The binder covers a mostly helical surface of a VapC family toxin, a type II toxin-antitoxin protein from Betaproteobacteria. Target residues Y12, L13, W19, L27, L45 and I61 offer hydrophobic side chains, H14 and S58 polar ones, and E23, R48 and D54 charges. A structure prediction model generates all the structures and binding outcomes described here, and none is measured.

The target sequence is: MPLLDASAILAYLHGEPGWQAVEPAILDGSAYASPVNVAEVLGKLIDRGVPPDDAQASLAILDLKPLPFAAQEATETARLRAQTRSRGLSLGDRACLATARLHGMAVVTADRVWLDLADSLRLDIQCIRPDASASH

The starting binder, a nanobody, is: EVQLVESGGGLVQPGGSLRLSCTASGMIGLVKAIGWYRQAPGNQRELAATIRFLEPPKYADSVKGRFTISRDKNTVYLQMNSLKPEDTAVYYCHLSRWVLGEGLLDYWGQGTQVTVSS

Co-folded model of the target and the binder:
Amino acid sequence: MPLLDASAILAYLHGEPGWQAVEPAILDGSAYASPVNVAEVLGKLIDRGVPPDDAQASLAILDLKPLPFAAQEATETARLRAQTRSRGLSLGDRACLATARLHGMAVVTADRVWLDLADSLRLDIQCIRPDASASH
Amino acid sequence: EVQLVESGGGLVQPGGSLRLSCTASGMIGLVKAIGWYRQAPGNQRELAATIRFLEPPKYADSVKGRFTISRDKNTVYLQMNSLKPEDTAVYYCHLSRWVLGEGLLDYWGQGTQVTVSS
């Protein structure tokens, strides 16, 4: 049950390197997303000139399964700050990881830095990008 | 890029039915609309039916009640019932999407011939 972070969703929407790794979960309807990361994606699309109604429709077409972001997700997001402090993760990044931990989900991201966190967070993290030296 | 592959055209008698399909592949994120246009000999290409997600489908007046557009993931269908000779045209799958740095772009299939002959 893959939980997509904002970078994975954006890679699929824009056709960025690695987007094909996201596509099966979109097409078979198994992909999940936190509303925090959905908000982040919508904001970035709007910033890049996509009209808000079109951005919303583009996200809706993906049919991502929502997860709640309530008090327990917020608390867990805060708890992850200490464990991720040196990695420069955004609030949205920590929200994704926290949601995955609380719900026992695998994470899909375009950010290879997250792979270094898999063991310490006890998470299954998959990066859609090939090795960083090859993907530049 | 985006590729659109149509199928389902053919020859049919007036009053008959056909079902067109179009499968989209490639970079198909940020889709605004997907649908069908048609072009009869000597005419301009015109909208037959289109889907914008979160909105009801839109149809040309000439096909309302006879044509039904639907979508299943990356495939769009046009069910054409009660066909008339004036429906004879090449039917083109159309997709529009937002492309970073280029705005809203249109993509077209190669077209599939529908012939309704009395």

Residues are numbered sequentially along each chain, not by an antibody scheme. In the starting complex, the binder's CDR1 sets L30 against target L13 and L45, V31 against target I61, and K32 against target D54. CDR2 lies near target A57 to I61, while CDR3 reaches target L13, R48 and V50 to D54. Each variant is built on the best design so far and compared with it.

It seems from the prediction that the G29->M variant binds about as strongly as the starting design. This CDR1 glycine only grazes target Y12 and L13, whereas methionine lies against both and reaches W19. The gain may be offset elsewhere, since binder K73 leaves target L27 and binder R97 loses its hydrogen bond to the target L13 backbone. The swap is not kept.

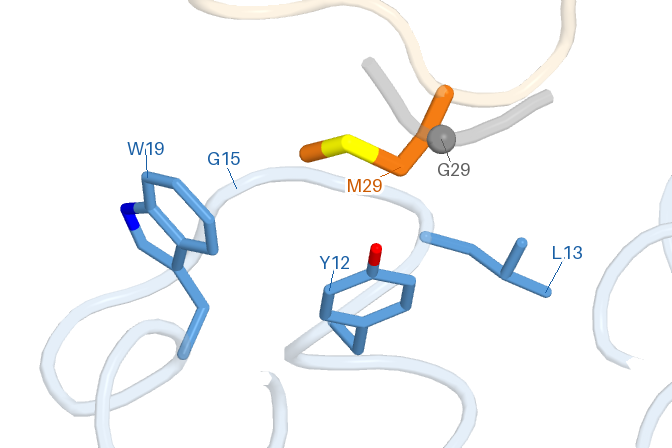
G29->M beside target Y12, L13, G15 and W19, with the old side chain gray, the new one orange and target residues blue. These views use one predicted model apiece and draw its polar contacts as dashes; the text goes by what most predictions agree on, which may be fewer bonds.

Introducing L100->M into CDR3 leaves predicted affinity about the same. Methionine keeps leucine's contact with target R48 and adds H14, while binder M27 picks up target W19. Exchanging one uncharged chain for another apparently matters little here, and leucine stays.

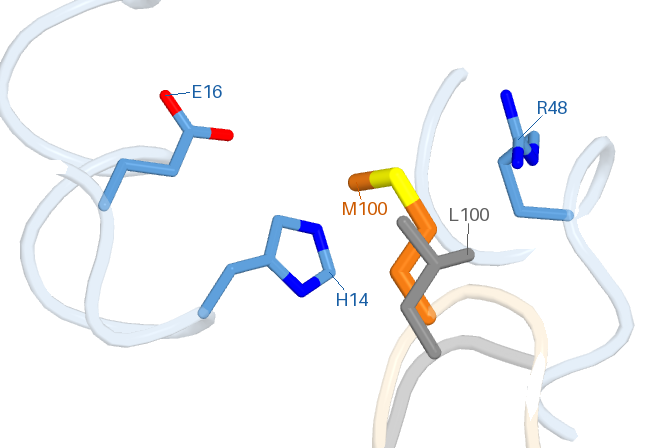
L100->M with target H14, E16 and R48.

L30->G + K32->P + F53->L appears to impair modelled binding severely. The swaps remove CDR1's hydrophobic contact with target L13 and L45, the charge paired with target D54, and the CDR2 ring on target A60 and I61. The model cannot place this variant reliably, and no single swap can be blamed. All are discarded.

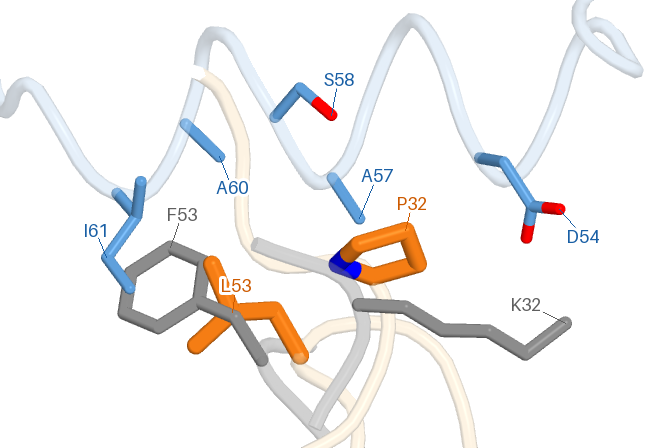
F53->L and K32->P with target D54, A57, S58, A60 and I61.

M27->I + K32->Y + W98->H is expected to weaken the complex greatly. Binder M27 normally touches target G15, while K32 and W98 both bond to target D54, the tryptophan also covering V50 and P51. Disturbing both partners of that aspartate is a plausible cause, but with no dependable pose this remains a guess. The starting design stands.

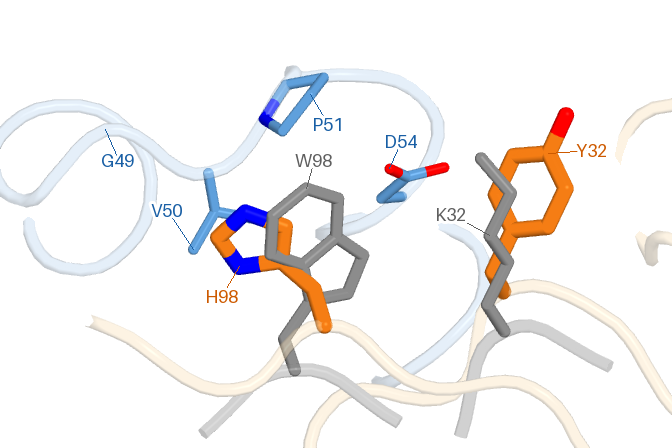
W98->H and K32->Y with target G49, V50, P51 and D54.

The R97->W variant seems to bind less strongly in the model. This CDR3 arginine donates a hydrogen bond to the target L13 backbone. Since G29->M loses that bond at no net cost, tryptophan's rigid bulk may be part of the problem, although the pose is too uncertain to tell. Arginine is retained.

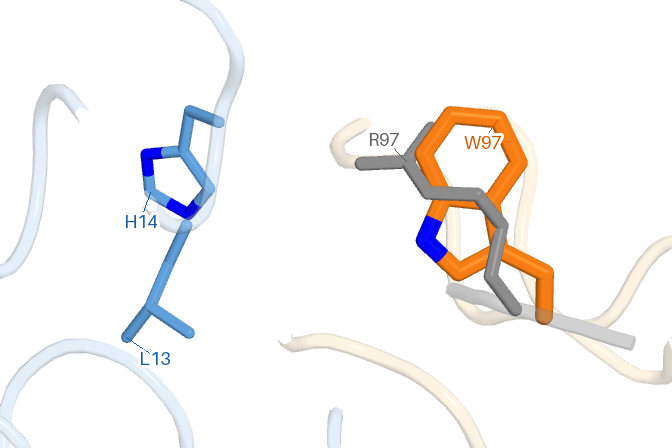
R97->W with target L13 and H14.

Introducing V31->Y into CDR1 keeps predicted affinity roughly level. Tyrosine rests on target I61 as valine does. Binder M27 gains target Y12 and W19, and the binder I28 backbone bonds to Y12, but binder K73 slips off target L27. The rearrangement brings no clear benefit and is dropped.

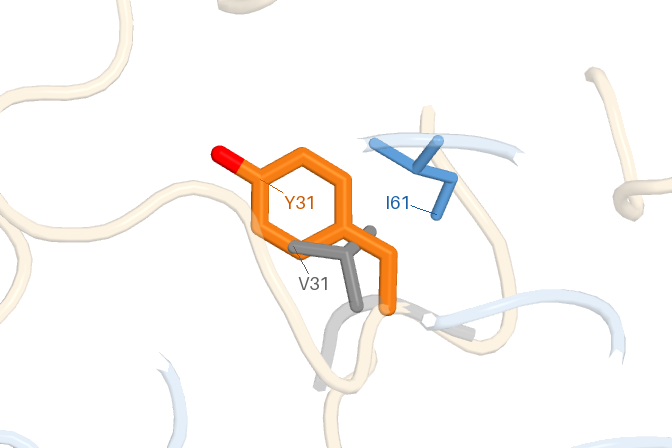
V31->Y beside target I61.

V31->L appears to improve predicted binding. Leucine preserves the contact with target I61, and its backbone now forms a hydrogen bond with target S58. Binder M27 also gains target W19, and binder F53 gains target A57. Longer than valine and more flexible than tyrosine, leucine may let the loop settle more favorably. This becomes the best design so far.

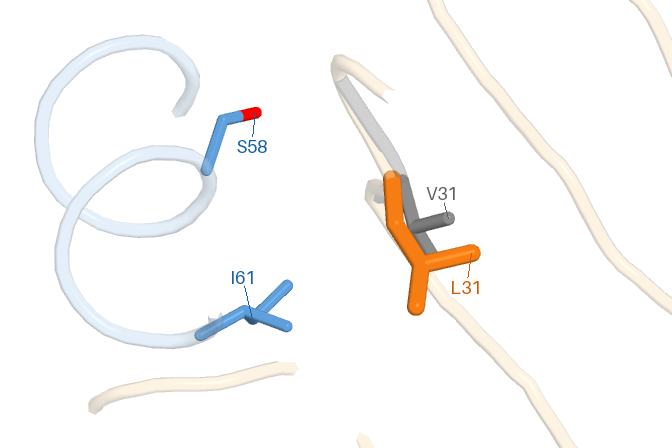
V31->L with target S58 and I61.

L100->D is expected to strengthen the complex. In the current design, the leucine lies against target H14 and R48. Aspartate still touches H14 and forms a salt bridge with R48, though binder F53 loses target A57. Pairing with the arginine's positive charge, which neither leucine nor methionine can do, probably explains the gain. The swap joins V31->L in the best design so far.

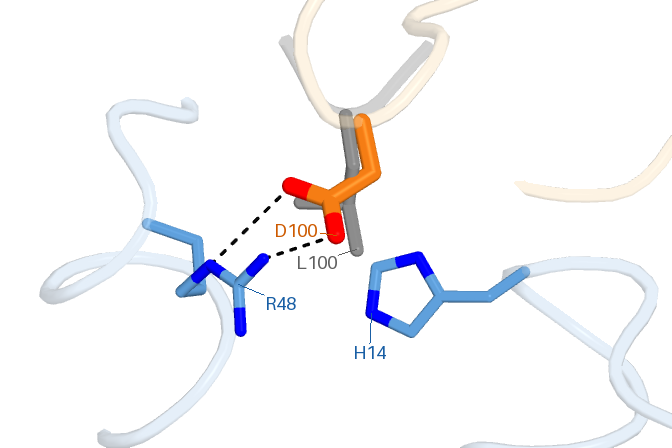
L100->D with target H14 and R48.

It seems that the G26->L + M27->I + F53->I variant binds less strongly in the prediction. In CDR1, L26 meets target W19, which glycine only brushes, and I27 trades target G15 and W19 for Y12 and L27. In CDR2, I53 adds target A57 to I61. Binder L30 gains target H14, but binder L31 loses target I61 and binder L54 loses target Q56. These effects cannot be separated, and the variant is set aside.

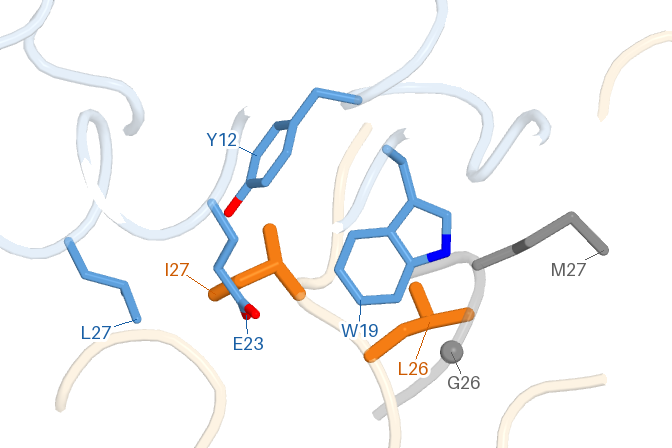
M27->I and G26->L with target Y12, W19, E23 and L27, the old binder laid onto the new pose.

Introducing G26->W alone lowers predicted affinity. The indole ring covers target G15 and W19, but binder M27 gives up those same residues and moves to target I26, while binder L54 loses target Q56. The ring seems to displace a neighbor more than it adds to the interface. Glycine stays.

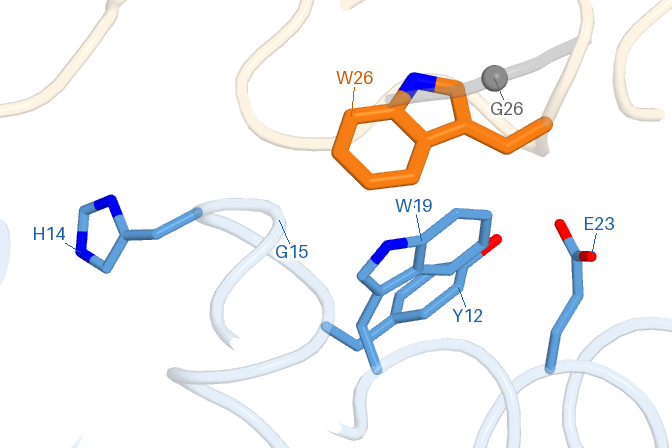
G26->W with target Y12, H14, G15, W19 and E23.

I28->Y appears to impair modelled binding. The CDR1 isoleucine hardly reaches target Y12, whereas tyrosine lies against both Y12 and I61. Nothing is visibly lost, so the contacts do not explain the decline. The swap is not adopted.

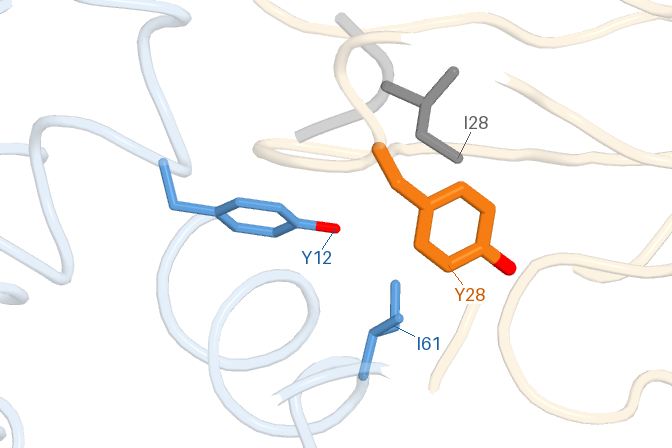
I28->Y with target Y12 and I61.

L54->P + R97->L + D100->S is expected to weaken the complex sharply. The swaps replace the CDR2 leucine lying on target Q56, A57 and A60, and remove CDR3's hydrogen bond to target L13 and salt bridge to target R48. No trustworthy pose emerges. Losing those polar links could account for this, but the proline's share is unknown. None is carried forward.

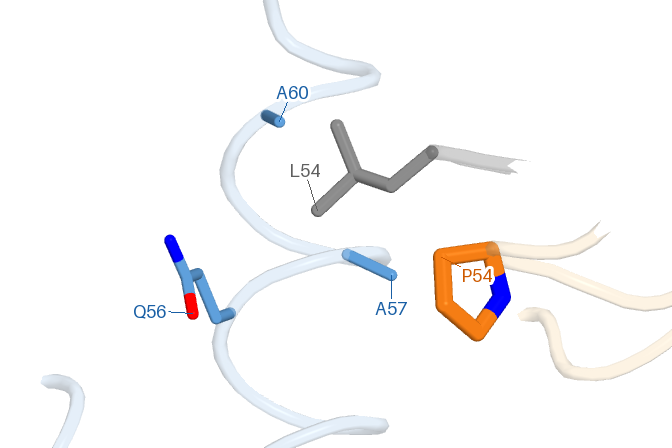
L54->P with target Q56, A57 and A60.

The F53->Y variant seems to bind less strongly in the model. The CDR2 ring stays on target I61 and adds A60, while binder M27 gains target H14. These contacts give no clear reason, although a hydroxyl may be costly to bury against such nonpolar side chains. Phenylalanine remains.

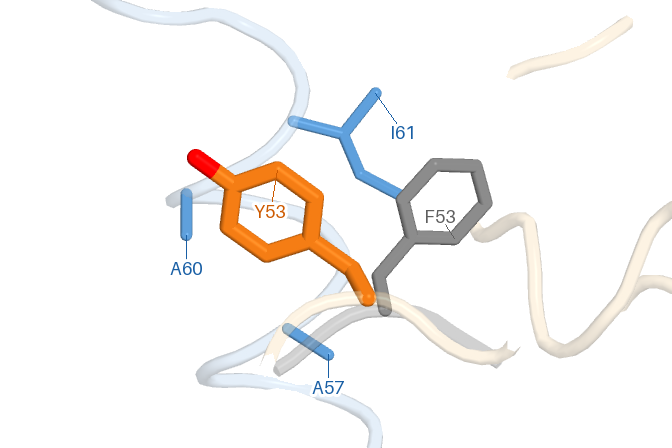
F53->Y with target A57, A60 and I61.

Introducing G26->W + I28->Y + L54->P raises predicted affinity greatly. Where glycine offers almost nothing, W26 spreads over target Y12, L13, H14, G15 and W19 and hydrogen-bonds to the Y12 backbone. Y28 goes beyond isoleucine's faint touch to lie on target Y12, L27 and I61, while P54 keeps only target A57. Framework N74 gains a hydrogen bond to target E23, as binder M27 leaves target G15 and W19 and binder D100 leaves target H14.

Each aromatic swap is unfavorable alone, yet here both rings reach more of the target. They may support each other, or the shorter, stiffer proline may let the binder sit differently. Proline is never tested alone, so the credit belongs to the combination, which becomes the best design so far.

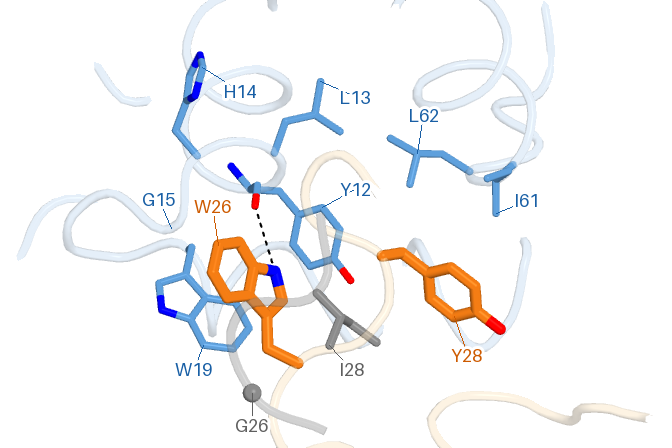
G26->W and I28->Y with target Y12, L13, H14, G15, W19, I61 and L62.

L30->Q appears to impair predicted binding severely. Glutamine keeps target L13, touches S58 and hydrogen-bonds to H14, but abandons L45. Binder D100 regains target H14, while the bond from binder N74 to target E23 disappears. A polar amide is probably a poor substitute for leucine against two target leucines, even with a new hydrogen bond. The swap is rejected.

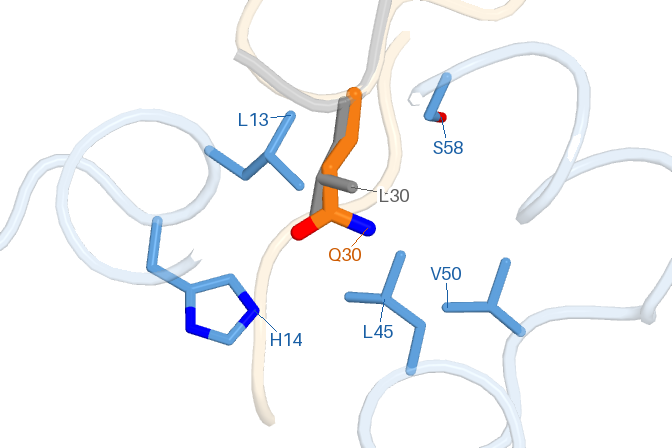
L30->Q with target L13, H14, L45, V50 and S58.

K32->Q is expected to weaken the complex greatly. Lysine forms a salt bridge with target D54, which neutral glutamine scarcely touches. The binder L30 backbone gains a bond to target S58, but binder W26 loses target L13 and H14, and binder Y28 loses target L27. The charge pair thus seems to help position the whole of CDR1, and lysine is kept.

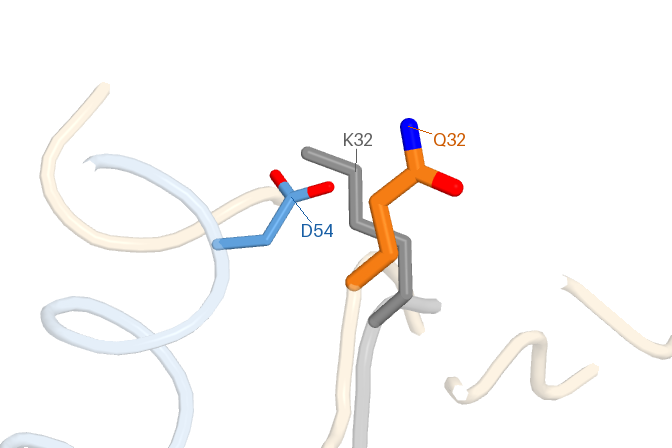
K32->Q beside target D54.

The best design overall carries G26->W + I28->Y + V31->L + L54->P + L100->D. It has a confidently modelled interface and is predicted to bind far more strongly than the starting design.

Its sequence is: EVQLVESGGGLVQPGGSLRLSCTASWMYGLLKAIGWYRQAPGNQRELAATIRFPEPPKYADSVKGRFTISRDKNTVYLQMNSLKPEDTAVYYCHLSRWVDGEGLLDYWGQGTQVTVSS

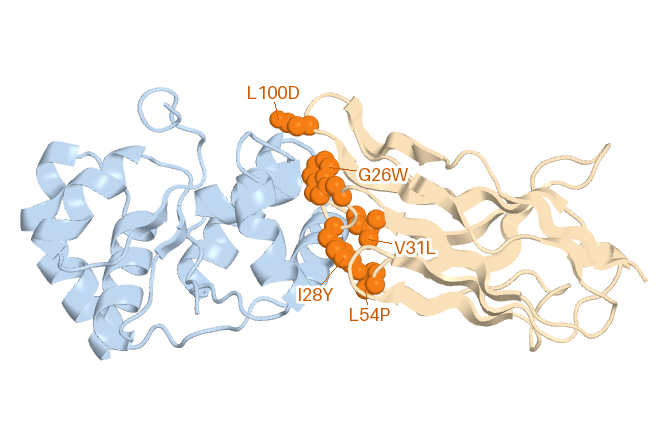
The whole final complex, with the target pale blue, the binder pale orange and side chains that differ from the start as orange spheres.

For this target, the predictions favor hydrophobic contact through CDR1, supported by complementary charges. Binder position 30 needs a nonpolar side chain such as leucine against target L13 and L45, and position 31 does best with leucine on target I61. A positive K32 suits target D54, and a negative D100 suits target R48. Aromatic W26 and Y28 cover the patch around target Y12, but are favored only when introduced together with P54.

The predictions also favor keeping F53 on target I61 and R97 by the target L13 backbone. W98 covers target V50, P51 and D54, although its contribution is never isolated. The changes to avoid are a polar residue at 30, loss of charge at 32, tyrosine at 53, tryptophan at 97, and either CDR1 aromatic added on its own.